Researcher: How does a binder hold a site where acidic and amide side chains, well hydrated in water, lie beside a small hydrophobic patch? The target is a DUF3168 domain-containing protein from Lactobacillales, and the binder is a nanobody, numbered sequentially rather than by an antibody scheme.

Target sequence: MIDLISELTTAFRTVVPESFYLKNNKETVIYPYLTFSYTGEPLAKNIKGFYLDVDIFDDNGKDNERIEQAMSQLVDFVDNDDNRIMTDELFIRFDYIKPNPIPTNSDTLQRRYAQIYVRADWRNK

Starting nanobody: QLQLVESGGGLVQAGGSMRLSCAASRNIIGLTLGWHRQAPGKQRELVAKISMVNTQYADSVKGRFTISRDNTKNTVYLQMNSLKVEDTAVYYCAARRHRNKDYYWGQGTQVTVSS

Predicted starting complex, target first:
């Protein structure tokens, strides 16, 4: 489980350098940033697939170009099967991404949401 | 729509080094980029490729060539060291969004290694 979260965090940081599991706990927040969580409990073994809930946040006023670019780059990352992760102990494949428009409740905080379907296999044993 | 422009090719003596650059016309985050080469009378072959998280090299260049990317400059590099006469070829930059799509190709740059 910790190795899965660690590998996902590292991979997302190649797209959005400020990427975090669950929430951004830094004292000084750097925008844009990404958070992700999973729905349900991914099994440590023989897992077939699960969904990630991914949010990107930005604080760029009425200019949405930067957050839209970040989401577009995440989509390109997920859709490229060359970005699968293979370690000695873990194989992770991103199967698809579904961006959904979400209304924001903040006048200044920008948010974009996507759901990513992920398959993870612990190698061996 | 994605355009790729190679530079840095030319003539070099065996044992020497050369760095190829490939500039992309658009943002490359998320994409796989790479270098292929075609020697006279041979088929185009993969030399090296780089995704966001992986690199891969042809066996014939491992330990001598290094692919790298600078996503802020939308540029991919091929550092070629310990060059051999058999490395003589036209080197093409290539990019793709995912496995099911055709590559975007540059026009190529000639690398000639003299003995």
């Amino acid at each position: 489980m910790i190795d899965l979260i660690s590998e996902l965090t590292t991979a997302f940081r190649t797209v959005v350098p400020e990427s975090f599991y669950l929430k951004n706990n830094k004292e000084t927040v750097i925008y844009p940033y990404l958070t992700f969580s999973y729905t349900g409990e991914p099994l440590a073994k023989n897992i077939k697939g699960f969904y990630l809930d991914v949010d990107i946040f930005d604080d760029n006023g009425k200019d949405n170009e930067r957050i839209e670019q970040a989401m577009s780059q995440l989509v390109d990352f997920v859709d490229n099967d060359d970005n699968r992760i293979m370690t000695d102990e873990l194989f992770i494949r991103f199967d698809y991404i579904k961006p959904n428009p979400i209304p924001t409740n903040s006048d200044t905080l920008q948010r974009r949401y996507a759901q990513i379907y992920v398959r993870a296999d612990w190698r061996n044993k | 729509q994605l355009q790729l422009v190679e530079s840095g090719g030319g003539l070099v003596q065996a044992g020497g080094s050369m760095r190829l650059s490939c500039a992309a016309s658009r943002n490359i985050i998320g994409l796989t980029l790479g270098w292929h080469r075609q020697a006279p009378g041979k088929q185009r072959e993969l030399v090296a490729k780089i995704s966001m998280v992986n690199t891969q090299y042809a066996d014939s260049v491992k330990g001598r060539f290094t692919i790298s990317r600078d996503n802020t400059k939308n540029t991919v590099y091929l550092q070629m060291n310990s060059l051999k006469v058999e490395d003589t070829a036209v080197y093409y930059c290539a990019a793709r969004r995912h496995r099911n799509k055709d590559y975007y190709w540059g026009q190529g740059t000639q690398v000639t290694v003299s003995s």

Modeller: The nanobody's CDR loops meet the target's polar loop, Asn80 to Arg84, and helical residues including Val15, Gln73, Asp76 and Phe77. All structures here are computed, and each substitution's effect is inferred from the predicted interface, not measured.

Researcher: The first step is Ile29Phe in CDR1, where isoleucine rests against target Val15 and Gln73. Does it reduce the binder's hold?

Modeller: No, the predicted hold is about the same. Phenylalanine touches the same partners, while binder Asn27 loses its hydrogen bond to Gln73. The extra bulk seems to offer no net benefit, and Ile29 stays.

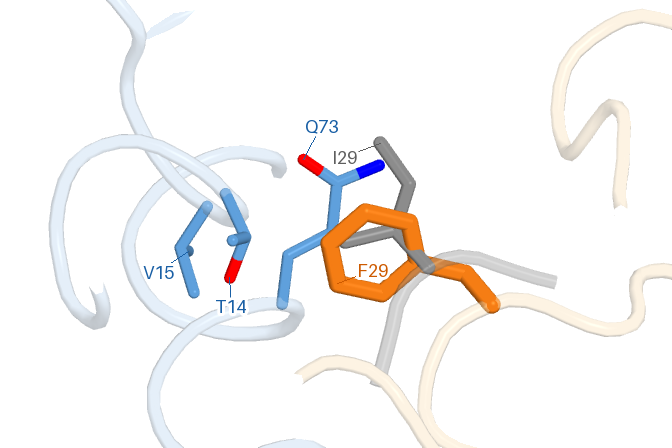
Ile29Phe is shown with target Thr14, Val15 and Gln73, with the old side chain gray, the new one orange and target residues blue. Dashes in these pictures mark polar contacts in a single prediction; the discussion ignores those that don't recur across predictions.

Researcher: In CDR2, Ser51 hydrogen-bonds to target Asn83 and the Asp82 backbone, while Met52 lies against Thr14, Phe77 and Asn83. What verdict would you give Ser51Met with Met52Leu?

Modeller: Unfavourable; predicted binding falls sharply. The binder cannot be placed reliably, so there are no new contacts to interpret. Losing serine's hydroxyl may matter, but the substitutions cannot be judged separately. Neither is kept.

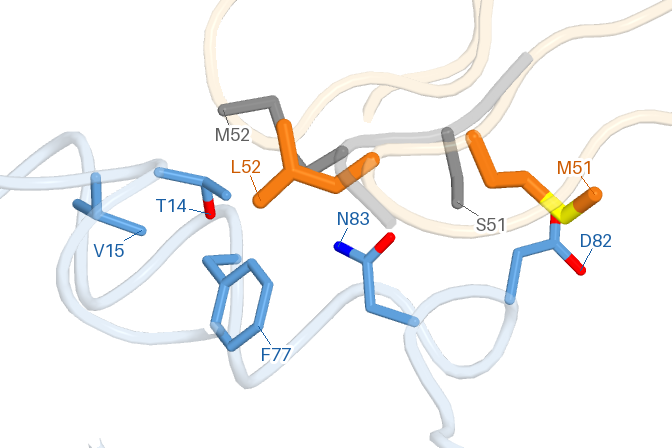
Ser51Met and Met52Leu are shown with target Thr14, Val15, Phe77, Asp82 and Asn83.

Researcher: Asn27 in CDR1 hydrogen-bonds to target Gln73. How does binding shift, if at all, with Asn27Asp?

Modeller: It shifts upward in the prediction, making this the best design so far. Aspartate keeps the bond and also fits against Gln73. Its carboxylate may be a better acceptor for the glutamine amide.

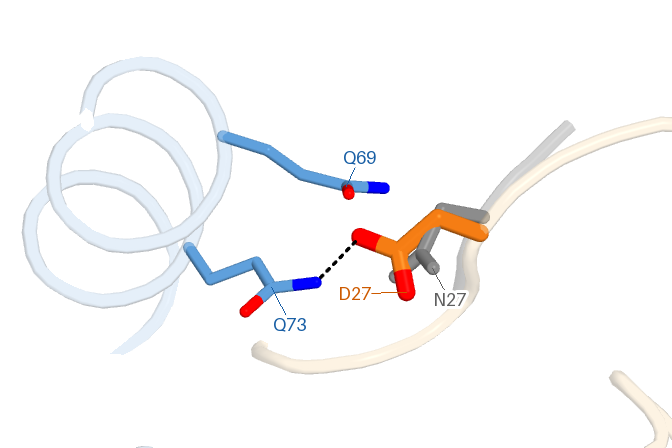
Asn27Asp is shown with target Gln69 and Gln73.

Researcher: Thr32 in CDR1 hydrogen-bonds to target Asn80 and Asp82. Could Thr32Val cost the binder some grip?

Modeller: Yes, the modelled grip loosens greatly, so Thr32 stays. Valine is similar in size and touches both residues, but has a methyl where the hydroxyl was. That probably leaves polar target groups covered without a partner, and new contacts from binder Leu31, Arg96 and Arg97 do not compensate.

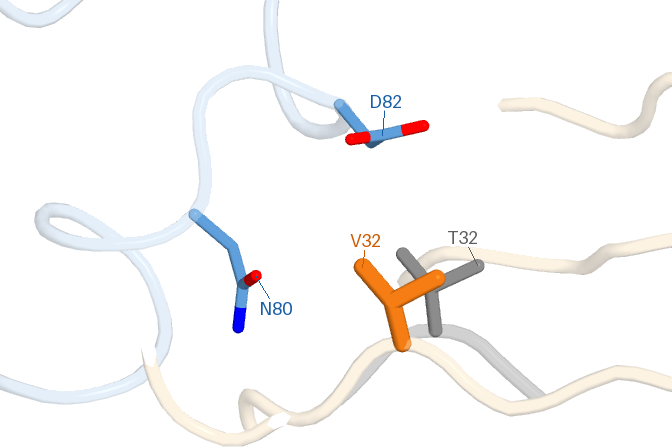
Thr32Val is shown with target Asn80 and Asp82.

Researcher: Binder Asp27 contacts target Gln73, and the backbone of Gly30, also in CDR1, hydrogen-bonds to Asn80 and Asn83. Does Asp27Asn with Gly30Ala reduce the hold?

Modeller: Yes, the predicted hold is much reduced, and both are dropped. Asn27 only grazes Gln69 and Gln73. Ala30 meets Asp76 but lacks the Asn83 bond, and binder Ile29 leaves Val15. Undoing the earlier gain probably contributes, and the added methyl may displace the loop.

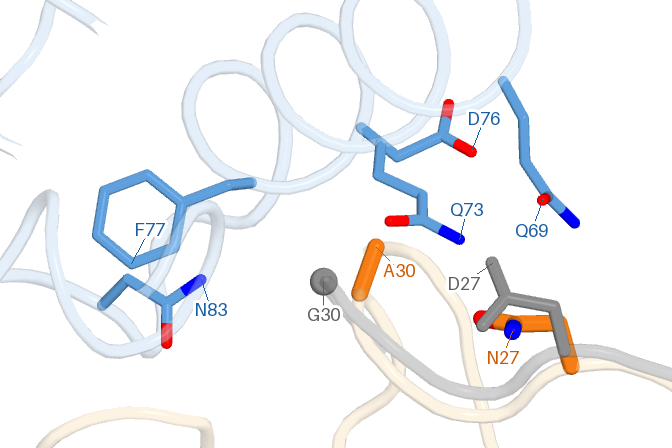
Asp27Asn and Gly30Ala are shown with target Gln69, Gln73, Asp76, Phe77 and Asn83.

Researcher: What is your verdict on Asp27Ser with Val53Asp? Asp27 bonds to target Gln73, and Val53 in CDR2 sits against Phe77 and Asn83.

Modeller: Unfavourable; computed binding goes down, and neither is carried forward. Ser27 still bonds to Gln73, but Asp53 finds no stable partner. A carboxylate probably suits the surface of Phe77 poorly, though the serine may share the blame.

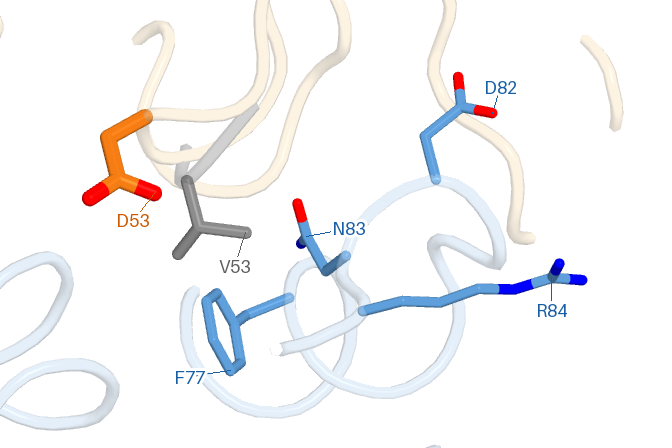
Val53Asp is shown with target Phe77, Asp82, Asn83 and Arg84.

Researcher: How does binding shift with Val53Leu, replacing that same valine beside target Phe77 and Asn83?

Modeller: It is predicted to shift upward, and this becomes the best design so far. Leucine keeps both contacts and reaches target Ala11 and Arg84, suggesting that a longer hydrophobic side chain fills the space better. Elsewhere, binder Arg26 and Leu31 engage Asp76, and Arg99 meets Asp79.

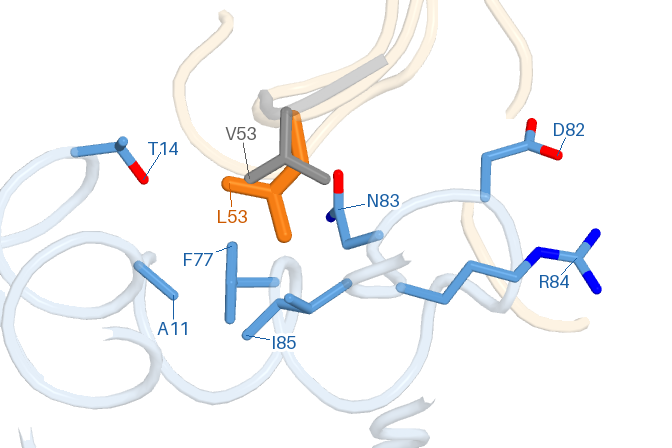
Val53Leu is shown with target Ala11, Thr14, Phe77, Asp82, Asn83, Arg84 and Ile85.

Researcher: Binder Met52 touches target Thr14, Phe77 and Asn83, while His98 in CDR3 touches Asp79 and Asn80. Could Met52Leu with His98Arg cost some grip?

Modeller: Yes, the expected grip is far looser, so both are discarded. Arg98 forms a salt bridge with Asp79. Leu52 retains Thr14, Phe77 and its backbone bond to Asn83, but no longer nestles against that asparagine. Binder Ile29 loses Val15 and Gly30 loses its Asn83 bond, so a disturbance of CDR1 may outweigh the new charge pair.

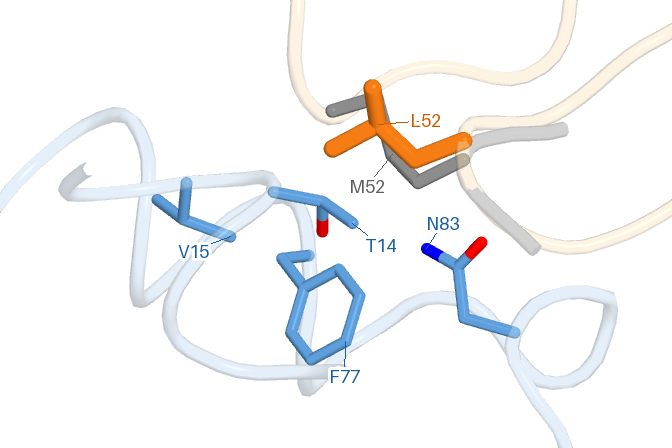
Met52Leu is shown with target Thr14, Val15, Phe77 and Asn83.

Researcher: Starting from those same residues and contacts, does Met52Ser with His98Asn reduce the hold?

Modeller: No, the modelled hold is essentially unaffected. Ser52 keeps Phe77 and the backbone bond to Asn83, while Asn98 just brushes Asp79. Neither original side chain seems indispensable, perhaps because the surrounding contacts survive here. The best design so far is unchanged.

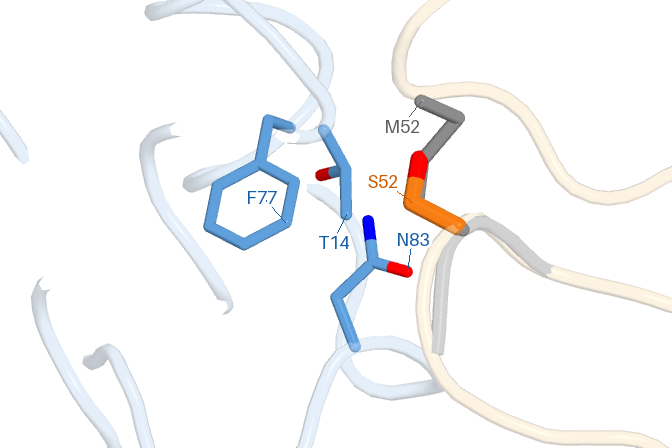
Met52Ser is shown with target Thr14, Phe77 and Asn83.

Researcher: Arg96 in CDR3 forms a salt bridge with target Asp82. What verdict does Arg96Lys get?

Modeller: Neutral; predicted binding is roughly flat, and Arg96 stays. Lysine pairs with both Asp81 and Asp82, which suggests that either positive side chain can serve this acidic loop.

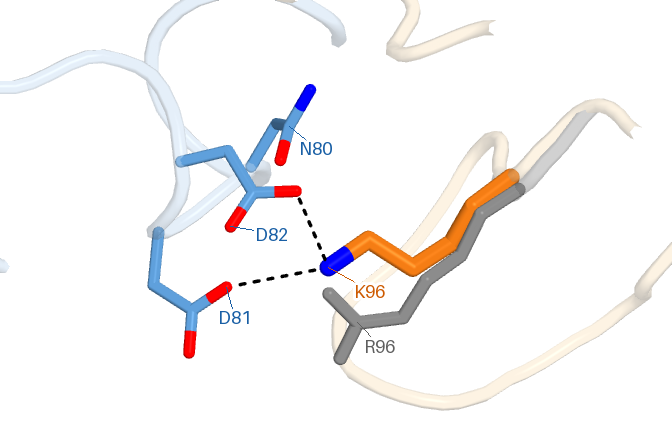
Arg96Lys is shown with target Asn80, Asp81 and Asp82.

Researcher: Thr55 in CDR2 has no lasting contact with the target. How does binding shift, if at all, with Thr55Ile?

Modeller: It hardly shifts in the prediction, so Thr55 remains. Binder Arg99 gains a contact with target Asp81, but the isoleucine itself engages nothing consistently, which probably explains the indifference.

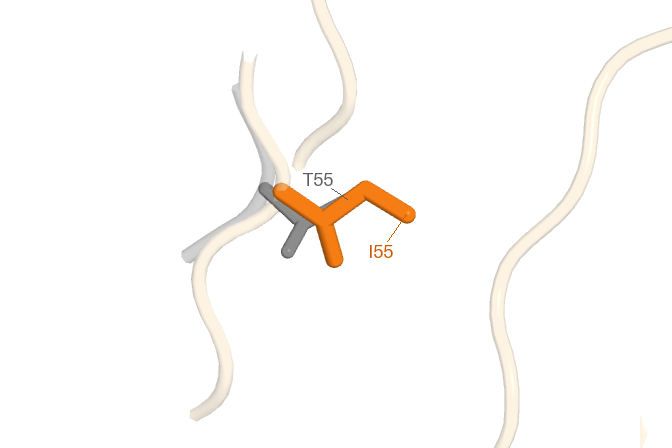
Thr55Ile is shown with no target residue close enough to draw.

Researcher: Leu31 in CDR1 leans on target Asp76, and Met52 still meets Thr14, Phe77 and Asn83. Could Leu31Asn with Met52Tyr cost some grip?

Modeller: Yes, the computed grip loosens severely, and neither is kept. Tyr52 adds target Val15 to methionine's contacts, but Asn31 merely skims Asn80, and binder Arg26 loses its salt bridge to Asp76. The cause could be lost contact with Asp76, the bulky ring, or both.

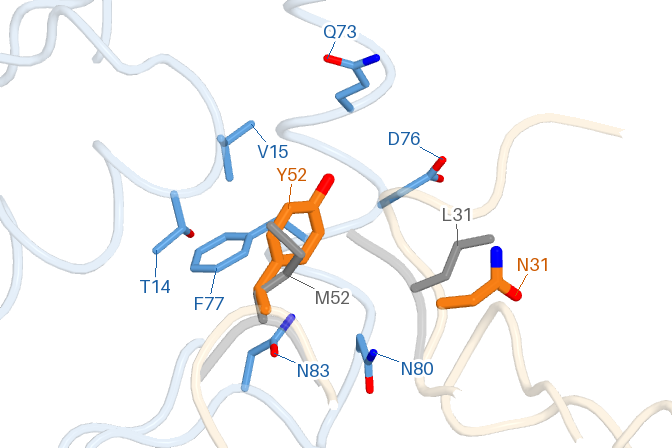
Leu31Asn and Met52Tyr are shown with target Thr14, Val15, Gln73, Asp76, Phe77, Asn80 and Asn83.

Researcher: Does Gly30Ala alone reduce the hold, where the binder's backbone bonds to target Asn80 and Asn83?

Modeller: Yes, the predicted hold is greatly reduced, so Gly30 stays. No dependable arrangement of the complex emerges, and contacts cannot explain the loss. Glycine may allow a close approach or a backbone conformation that even a methyl group hinders.

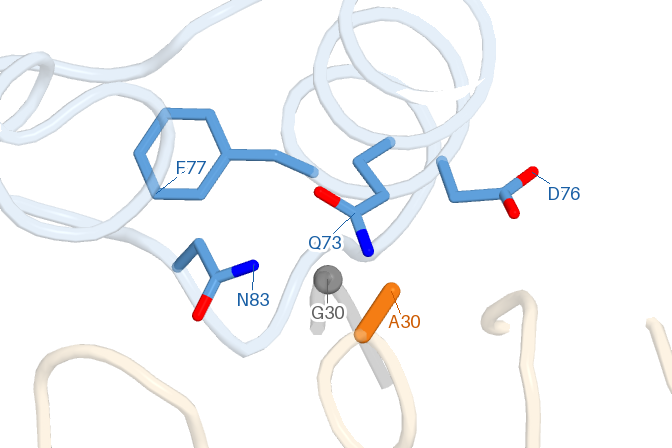
Gly30Ala is shown with target Gln73, Asp76, Phe77 and Asn83.

Researcher: In CDR1, Arg26 forms a salt bridge with target Asp76, and Leu31 rests against the same residue. What is the verdict on Arg26Trp with Leu31His?

Modeller: Favourable; modelled binding goes up, and both join the best design so far. Trp26 has no settled target contact, whereas His31 both touches Asp76 and hydrogen-bonds to it. Histidine may suit the carboxylate better than leucine does, but this step cannot assign the gain to either substitution.

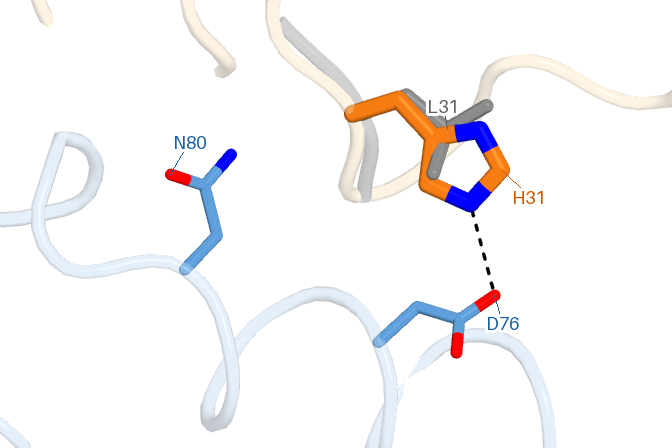
Leu31His is shown with target Asp76 and Asn80.

Researcher: Binder Asp27 still hydrogen-bonds to target Gln73. How does binding shift with Asp27Leu?

Modeller: No real shift is predicted, and Asp27 is retained. Leucine gives up the bond and lies against target Gln69, while a salt bridge to Asp81, by now made by binder Arg96, passes to Arg99. The new packing may offset the lost bond, so a negative charge seems optional here.

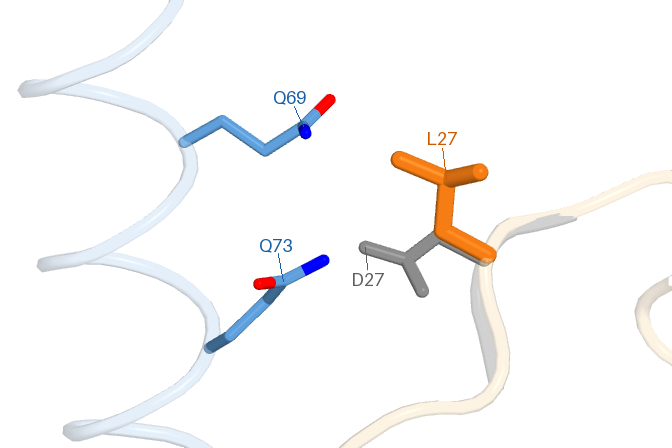
Asp27Leu is shown with target Gln69 and Gln73.

Researcher: Could Thr32Arg cost some grip, at the threonine that bonds to target Asn80 and Asp82?

Modeller: Yes, the predicted grip is far weaker, and Thr32 stays. Arginine makes a salt bridge with Asp82, but threonine's hydrogen bonds disappear, as does the bond from binder Arg99 to the target's Phe94 backbone. Taken with the valine result, this suggests a need for a small hydroxyl-bearing residue that opposite charge cannot satisfy.

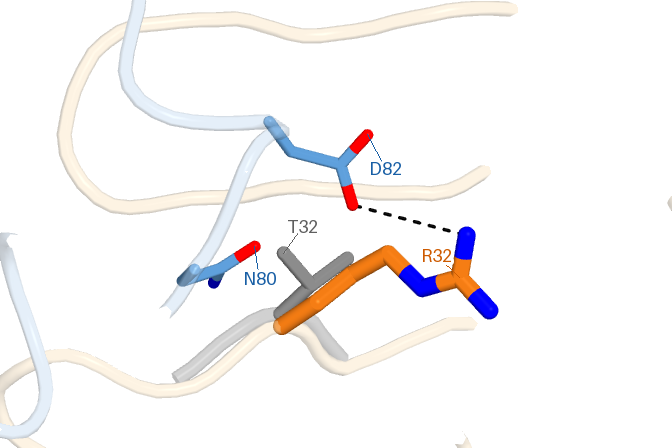
Thr32Arg is shown with target Asn80 and Asp82.

Researcher: Binder Gly30 bonds to target Asn80 and Asn83. Arg99 in CDR3 pairs with the charge of Asp79 and bonds to the backbones of Val78, Asp79 and Phe94. Does Gly30Thr with Arg99Tyr reduce the hold?

Modeller: Yes, the computed hold drops steeply, and both are rejected. Thr30 touches Gln73 and bonds to Asp76 but loses Asn83, while Tyr99 trades arginine's network for contact with Asp81. Binder Ile29 loses its packing and His31 its hydrogen bond. Crowding at position 30 would fit the alanine result, though losing arginine may also matter.

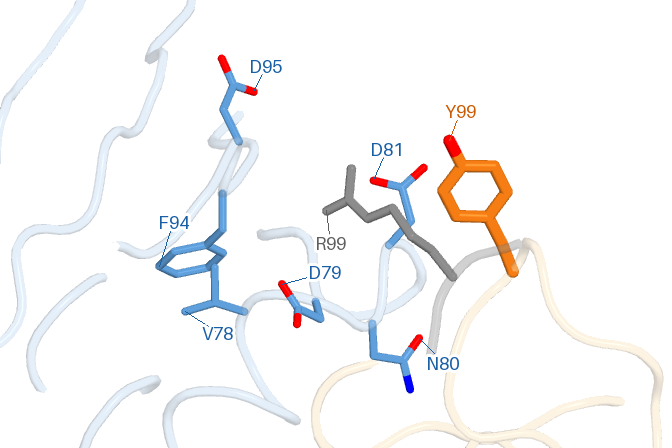
Arg99Tyr is shown with target Val78, Asp79, Asn80, Asp81, Phe94 and Asp95.

Researcher: Which design ranks best overall?

Modeller: The one carrying Arg26Trp, Asn27Asp, Leu31His and Val53Leu. It ranks far above the start, with a confidently predicted interface.

Its sequence is: QLQLVESGGGLVQAGGSMRLSCAASWDIIGHTLGWHRQAPGKQRELVAKISMLNTQYADSVKGRFTISRDNTKNTVYLQMNSLKVEDTAVYYCAARRHRNKDYYWGQGTQVTVSS

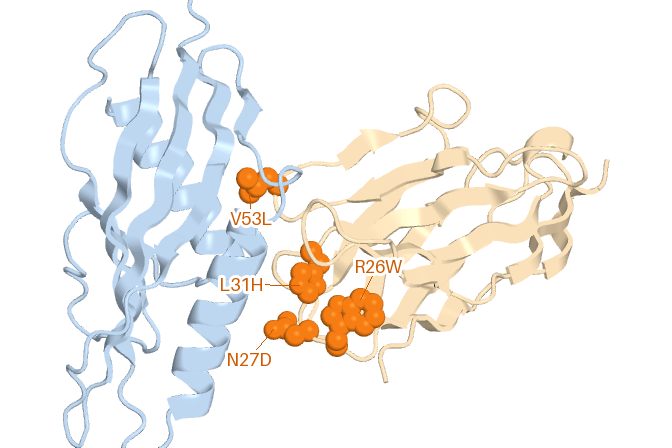
The whole final complex is shown with the target pale blue, the binder pale orange and side chains that differ from the start as orange spheres.

Researcher: What does this target want from a binder?

Modeller: The predictions favour closely fitted hydrogen bonds to the target's Asn80 to Arg84 loop. Binder Gly30 and Thr32 have the clearest support, and Ser51 and Asn54 add further bonds. Positive side chains at binder positions 49, 96 and 99 meet the target's Asp79, Asp81 and Asp82, with lysine serving as well as arginine at 96.

Against the helices, they favour leucine at 53 beside target Ala11 and Phe77, and accept isoleucine or phenylalanine at 29. His31, bonded to target Asp76, is favoured in combination with Trp26. Position 27 prefers aspartate to asparagine but also accepts leucine. Methionine or serine is acceptable at 52, while leucine and tyrosine there appear only in pairs that fare badly.

The predictions argue against adding a side chain at 30 or exchanging the hydroxyl at 32 for a methyl or a long charged group. Less certainly, because these come in pairs, they disfavour bulk at 51, a negative charge at 53 and the loss of arginine at 99.